# Designing a minibinder against Q9YDZ1

The target is the protein with UniProt accession Q9YDZ1, or possibly one domain of it.

Target sequence: MVQGLPGEFEDYLYRVIASLYRYAERLVVVDYPSSPTRRSIDLIVSLPGSRVVLIKAIYDASLISKKEVEELSAVANSLGVSAVIIAERMGREDLLTGVVYDRYGVNMVNLETFENFVSGREEVYVTRYKDIYTVSISSEKLREKRLEKGLSLGHLAYMLKTSRKSIYEYERGVMSPSVEKAEKLVDILGEEILEPIDILTSPRKPVSKRDFDKPEEALVGEKLLELGFKVSHAKRTVVDLVAGRSGEEGVGSRIMIVVKRSREGRERMMSRIMKGVKMGSILSSSLYAVVNREEKSLIKDIDYTKTIVKDVREFINDVSRGRVEENEE

Starting 95-residue minibinder: SPEELREAIERIYEAIRIVLEAFELEMQGRLEEAMEKYREAVRILEEVLKELEKVLPRIDSEEERKAVERVIEFLREAIEIYLEFVEELEKQLGE

The predicted pose of the binder on its target:
Amino acid sequence: MVQGLPGEFEDYLYRVIASLYRYAERLVVVDYPSSPTRRSIDLIVSLPGSRVVLIKAIYDASLISKKEVEELSAVANSLGVSAVIIAERMGREDLLTGVVYDRYGVNMVNLETFENFVSGREEVYVTRYKDIYTVSISSEKLREKRLEKGLSLGHLAYMLKTSRKSIYEYERGVMSPSVEKAEKLVDILGEEILEPIDILTSPRKPVSKRDFDKPEEALVGEKLLELGFKVSHAKRTVVDLVAGRSGEEGVGSRIMIVVKRSREGRERMMSRIMKGVKMGSILSSSLYAVVNREEKSLIKDIDYTKTIVKDVREFINDVSRGRVEENEE
Amino acid sequence: SPEELREAIERIYEAIRIVLEAFELEMQGRLEEAMEKYREAVRILEEVLKELEKVLPRIDSEEERKAVERVIEFLREAIEIYLEFVEELEKQLGE
């Protein structure tokens, strides 16, 4: 075994993998691009209950740029899956266990928090936004328990040293209490008012704008948008385009596409295809390779049962006729 | 300028939609109409390319210049590719 010493980034990624494989039904490592600070996705995990999560794993989250996180978010949104950042700190500040942070619209937690959540050992109730820590409260349970205790809004506000308006806003879900106020609320009304945070919600940011790094990508993306797919261009992962569309019974369609790049050699193209097949398997998605007609011969030793090879014209013809997802077997 | 780049991108989207129309015509066997649509798209892209090439030397901002250069590179490649579609149809019609 040759010791190319794993860098600081690879050591943390291995810690995350070691923690999660006990709980994941499936786990795929995404190791493209090779630089950890240039990748938008490090892991894909399938958790019990058919929950698929795209994971960015980095020890210090200040080292990831907005571009990587926006791509993670856009890809997850287009595919109808969850995204999370797992990190131990943000610059000079350590991430606290049991707290959900925000990084450019994506939930961020430390590894212990994520592990406790997925294992069912502990729920998460606390969010940090900017410099404020707030606690997730069930508006319904808050009102219910207040009325059971015979307390008016004013009486409860007096006990918390806050305004009637604040209590009203908590009960409407417009505002969340600080940790201090939440502790008092729990002392008075019981812990049943706490509402666990689902850290695996879909990213909140809208789908990215049209993108056309290559003419073939632009055509493919525009056609898929026309057909009702959510489409994202990806520059910092294995595939160039992802697309997703909800099915009528909640079963979605997912398409992943590698487009041959100008000056990309056969070896690099084949490497992306093979890694994309692994990514597709956990996402229940076929991988398409879009190449020009003359270049099809360059990828002759591919496993065609796992990858569908088309030129751009053939691809557009097939999706126009509804054949893209037909041949799973 | 940012406005000029935004207008260029809008015209590029127009050309892309015209190429998709050409694909549809081609699938219907309307090859001469498809070829004219491909040529129309190429004409739009060539106009945008010329406009951006004229603007490029006057851009002071390095960030804006790099953005315009990336669009110019896209345009050159798109024109080449879409002309290849025209060539394929010419061969089919010239039999």

The site includes a loop around Phe212, a helix presenting nonpolar Pro215, Ala218 and Leu219 beside charged Glu222 and Lys223, and another helix carrying Arg313, Ile316 and Asn317. The binder meets it with helices 1 and 3. Throughout, residues numbered above 100 are the target's, and the rest are the binder's.

All structures and binding outcomes here are computer predictions, not measurements. Each candidate is built from and compared with the reference, the best design so far.

1. Once Val71 to Ile and Phe85 to Tyr are introduced, predicted binding is neither tighter nor weaker. Position 71 makes no lasting target contact in either form. Phe85 only grazes Leu219, Val312 and Arg313, while the more polar tyrosine settles against Arg313. The starting design remains the reference.

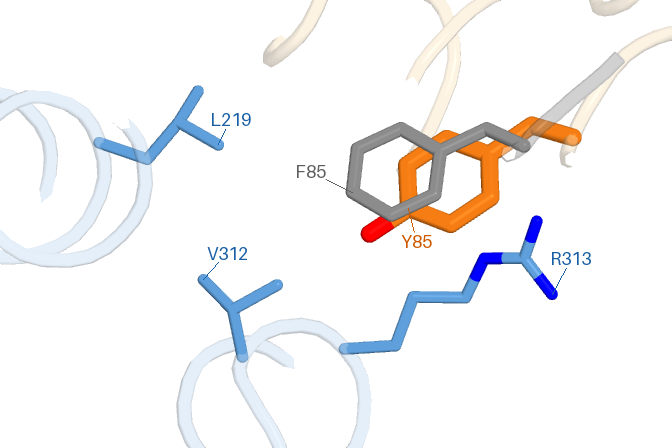
Phe85 to Tyr near Leu219, Val312 and Arg313, with the old side chain gray, the new one orange and target residues blue. Only one of the repeated predictions is pictured each time, with dashes for its possible hydrogen bonds; the description keeps to bonds found in a majority of the models.

2. This candidate tests Met27 to Glu, Ile81 to Leu and Phe85 to Tyr, and it is predicted to bind more tightly than the reference. Met27 rests against Asn317 and Ser320, whereas glutamate hydrogen-bonds to Asn317 and forms a salt bridge with Arg321, plausibly a better match for this polar patch. Position 81 shifts from Pro215 to Glu216, and Tyr85 again meets Arg313. No mutation can be credited alone, and all three enter the new reference.

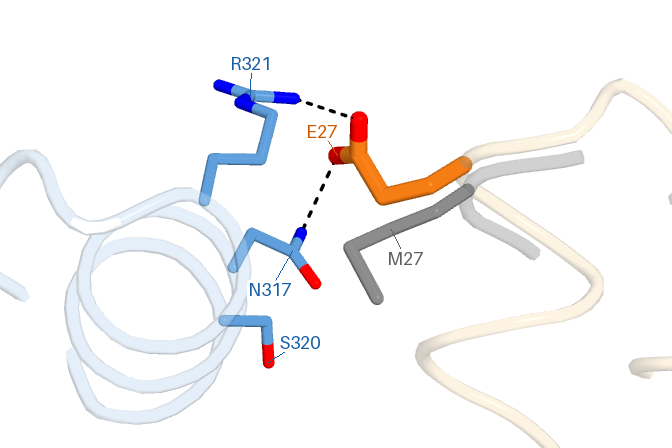
Met27 to Glu beside the target's Asn317, Ser320 and Arg321.

3. The variant with Leu20 to Met, Tyr82 to Trp and Tyr85 to Phe behaves in the model like the reference. Flexible Met20 keeps Leu219, Glu222 and Lys223 but trades Ile316 for Glu226. Either ring at 82 touches Leu219, and Phe85 adds Leu219 and Val312 to its Arg313 contact. None is kept.

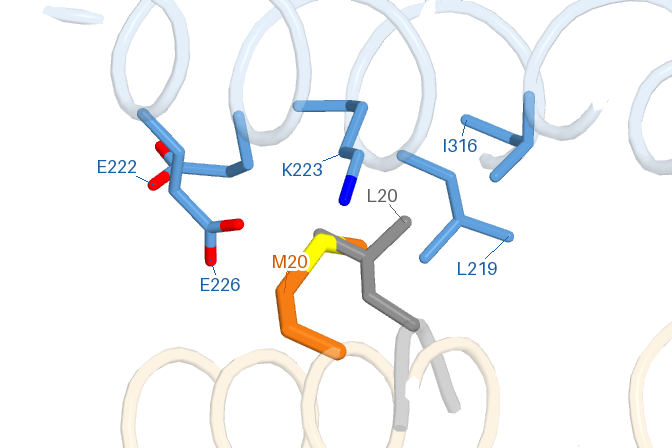
Leu20 to Met among the target's Leu219, Glu222, Lys223, Glu226 and Ile316.

4. Ile12 to Leu, Phe23 to Trp and Tyr85 to Phe versus the reference: a large predicted advantage to the reference. Position 12 lets go of Phe212, and the bulkier Trp23 loses Leu219 while retaining Val312, Arg313 and Ile316. Position 85 moves from Arg313 to Leu219, and Leu20 loses Ile316. Disturbed nonpolar packing at both ends of the site is a likely cause.

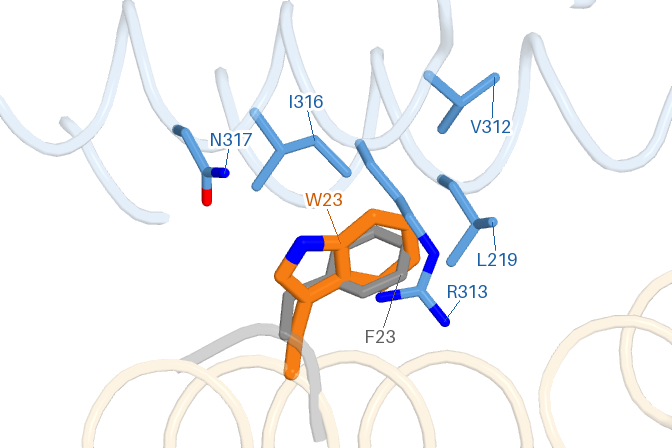
Phe23 to Trp with the target's Leu219, Val312, Arg313, Ile316 and Asn317.

5. With Ile12 to Phe, Glu24 to Tyr and Tyr85 to Phe in place, predicted binding becomes weaker. Position 12 leaves Phe212 for Ala218, and Tyr13 loses Phe212 too. Uncharged Tyr24 gives up a salt bridge to Lys223, while Phe85 again turns to Leu219. The lost loop packing or charge pair may be responsible, and the reference stands.

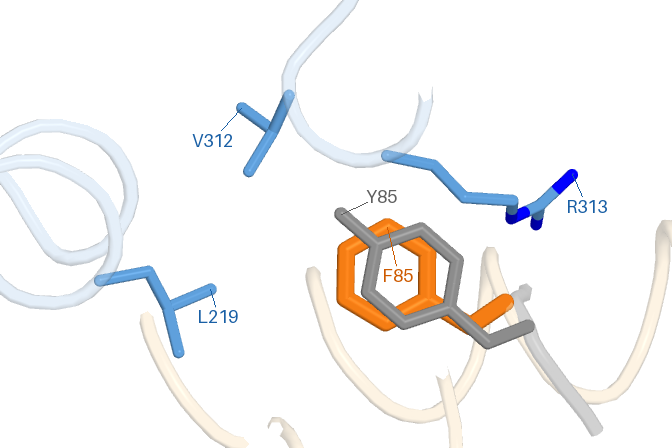
Tyr85 to Phe near the target's Leu219, Val312 and Arg313.

6. Under evaluation are Ile9 to Phe, Leu20 to Met and Tyr85 to Phe, and the result is predicted to bind about as tightly as the reference. Position 9 loses Phe212, Met20 again swaps Ile316 for Glu226, and Phe85 spreads across Leu219, Val312 and Arg313. Gains and losses may cancel, and nothing is carried forward.

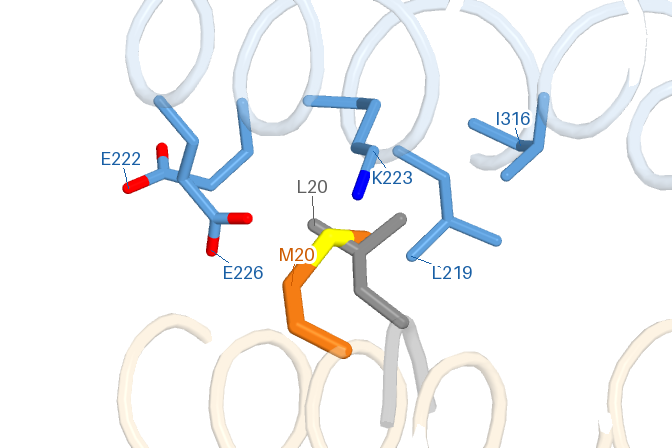
Leu20 to Met with the target's Leu219, Glu222, Lys223, Glu226 and Ile316.

7. The candidate carrying Ile16 to Val, Ala78 to Val and Tyr85 to Phe behaves as the reference's equal in predicted binding. Val16 keeps Leu219 and Glu222 and adds Ala218, Val78 sits on Pro215 as alanine does, and Phe85 leaves Arg313 for Leu219 and Val312. These modest size changes seem tolerated but are not adopted.

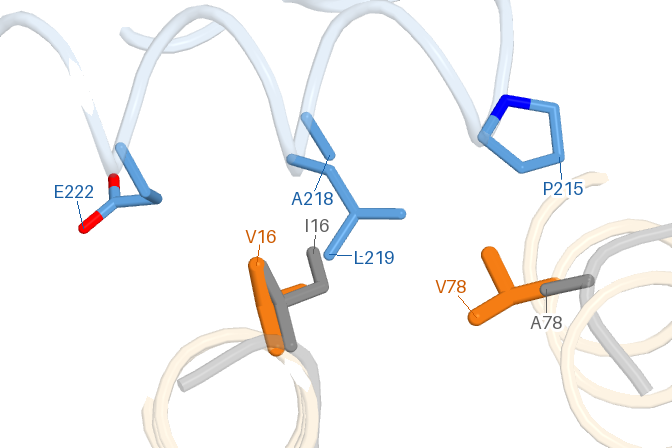
Ile16 to Val and Ala78 to Val facing the target's Pro215, Ala218, Leu219 and Glu222.

8. Ile9 to Trp, Glu27 to Asp and Tyr85 to Phe versus the reference: a slight predicted advantage to the candidate. Trp9 only brushes Phe212, where isoleucine packs against it. The shorter Asp27 keeps the Arg321 salt bridge but loses the Asn317 hydrogen bond, and Phe85 exchanges Arg313 for Leu219. Tyr13 regains a hydrogen bond to the Arg210 backbone, but these mixed changes do not clearly explain the gain. This becomes the reference.

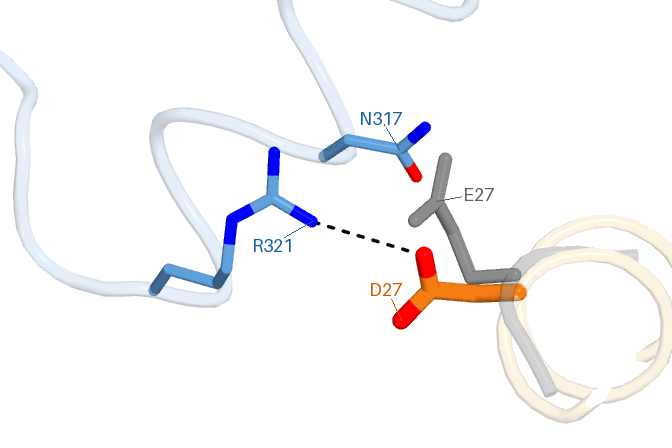
Glu27 to Asp beside the target's Asn317 and Arg321.

9. Once Arg17 to Tyr and Phe74 to Arg are introduced, predicted binding becomes far weaker. The binder adopts a different pose. Position 17, formerly near the like-charged Arg210, now lies against Tyr129, Lys130 and Ile132. Phe74 covers Asp213, Lys214, Pro215 and Ala218, whereas Arg74 merely skims Gly173 and Val174. A charge may be unable to replace that ring's packing, though either mutation could contribute. Both are dropped.

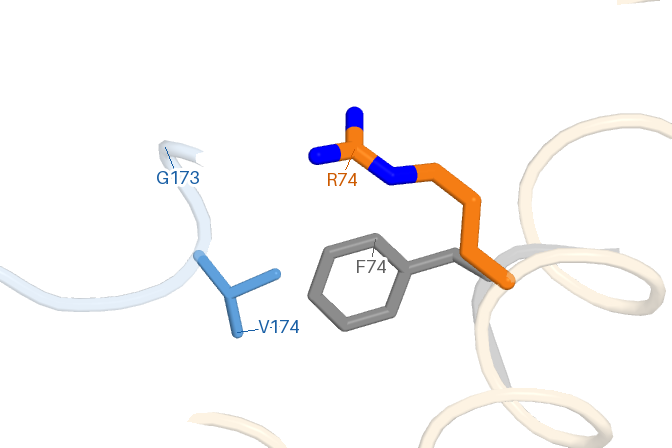
Phe74 to Arg near the target's Gly173 and Val174, with the old binder overlaid on the new pose.

10. This candidate tests Trp9 to Ile, Tyr13 to Trp, Asp27 to Glu and Glu84 to Tyr, and it is predicted to bind slightly more tightly than the reference. Ile9 returns to Phe212. Trp13 gives up tyrosine's backbone hydrogen bond, but its broader ring adds Asp211, Phe212 and Ala218 to Arg210 and Glu222. Glu27 trades the Arg321 salt bridge for a hydrogen bond to Asn317, and position 84, previously out of contact, just reaches Arg293. All four pass into the new reference, their separate effects unknown.

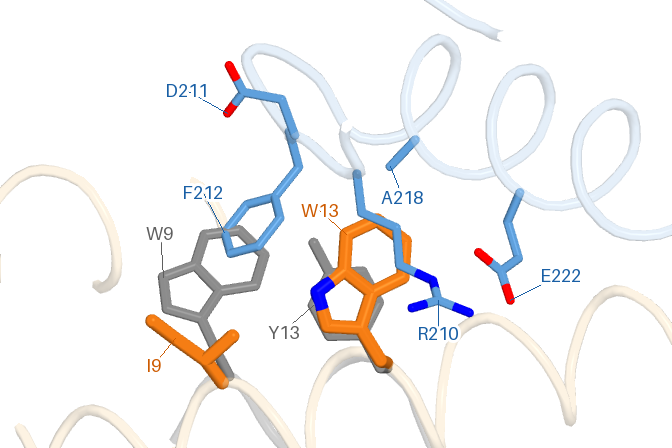
Tyr13 to Trp and Trp9 to Ile with the target's Arg210, Asp211, Phe212, Ala218 and Glu222.

11. The Glu26 to Gln variant behaves in the model as an equivalent binder. Neutral glutamine still leans on Arg313 but cannot form the salt bridge. That bridge appears dispensable, perhaps because Glu27 pairs with Arg313 instead. The reference keeps Glu26.

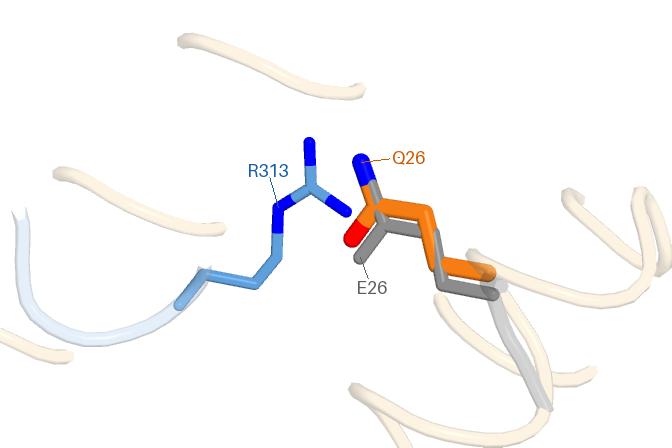
Glu26 to Gln beside the target's Arg313.

12. Leu20 to Ile and Phe74 to Tyr versus the reference: a predicted tie. Ile20 holds Leu219, Glu222 and Lys223 but loses Ile316. Tyr74 stays on Phe212, Lys214 and Pro215 and swaps Ala218 for Asp213, suggesting that either ring fits. Neither mutation is retained.

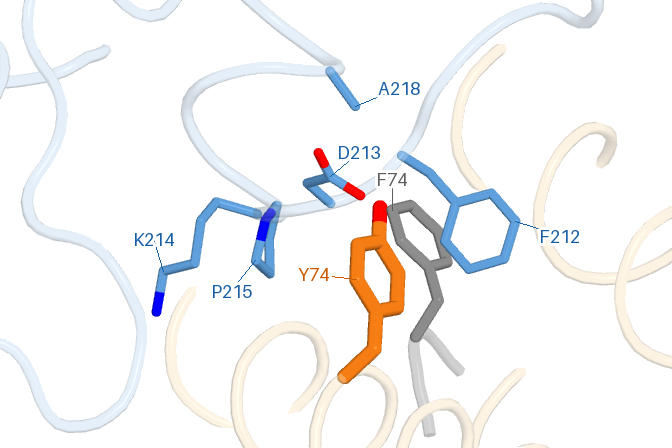
Phe74 to Tyr with the target's Phe212, Asp213, Lys214, Pro215 and Ala218.

13. With Trp13 to Tyr and Ala67 to Tyr in place, predicted binding is essentially unchanged. Tyr13 keeps Arg210, Phe212 and Glu222 but loses Asp211 and Ala218. Tyr67 grazes Lys209, where alanine has no lasting contact. Tryptophan's extra reach seems inessential in this combination, and the reference stays.

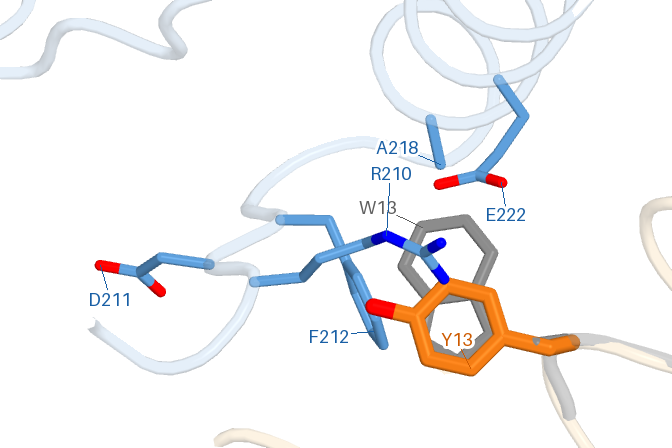
Trp13 to Tyr among the target's Arg210, Asp211, Phe212, Ala218 and Glu222.

14. Under evaluation are Arg6 to Glu, Glu21 to Arg and Leu25 to Arg, and the result is predicted to bind about as tightly as the reference. Positions 6 and 25 remain off the interface. Arg21 newly reaches the target, pairing with Glu226 but approaching positive Lys223, so attraction and repulsion may offset each other. None is kept.

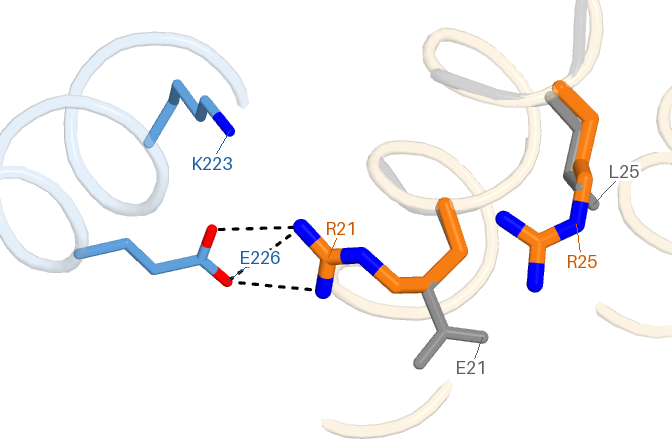
Glu21 to Arg and Leu25 to Arg with the target's Lys223 and Glu226.

The best design overall is candidate 10, predicted to bind far better than the start, with a confidently modelled interface. Its net mutations are Tyr13 to Trp, Met27 to Glu, Ile81 to Leu and Glu84 to Tyr.

Final sequence: SPEELREAIERIWEAIRIVLEAFELEEQGRLEEAMEKYREAVRILEEVLKELEKVLPRIDSEEERKAVERVIEFLREAIELYLYFVEELEKQLGE

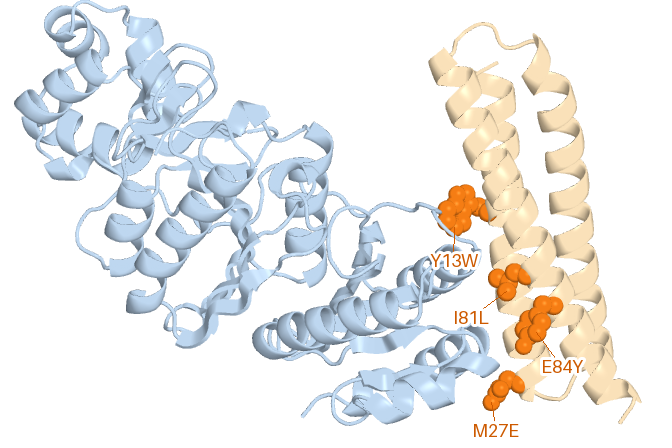
The final complex, with the target pale blue, the binder pale orange and side chains that differ from the start as orange spheres.

For this target, the predictions favor a nonpolar center with polar edges. Aromatic rings suit binder positions 13 (Trp or Tyr) and 74 (Phe or Tyr), around the target's Phe212 and Pro215. Aliphatic side chains at 16, 19 and 20 cover Leu219, those at 78 and 81 cover Pro215, and Phe23 and a ring at 85 reach the helix bearing Arg313. At the edge, the improved designs all have an acidic residue at 27, facing Asn317 or Arg321, together with Leu81.

The predictions argue for caution about replacing Ile12, enlarging Phe23, removing the charge at 24, or pairing Arg74 with Tyr17. Each appears in a candidate with weaker predicted binding, although always in a combination of mutations, so no single one can take the blame.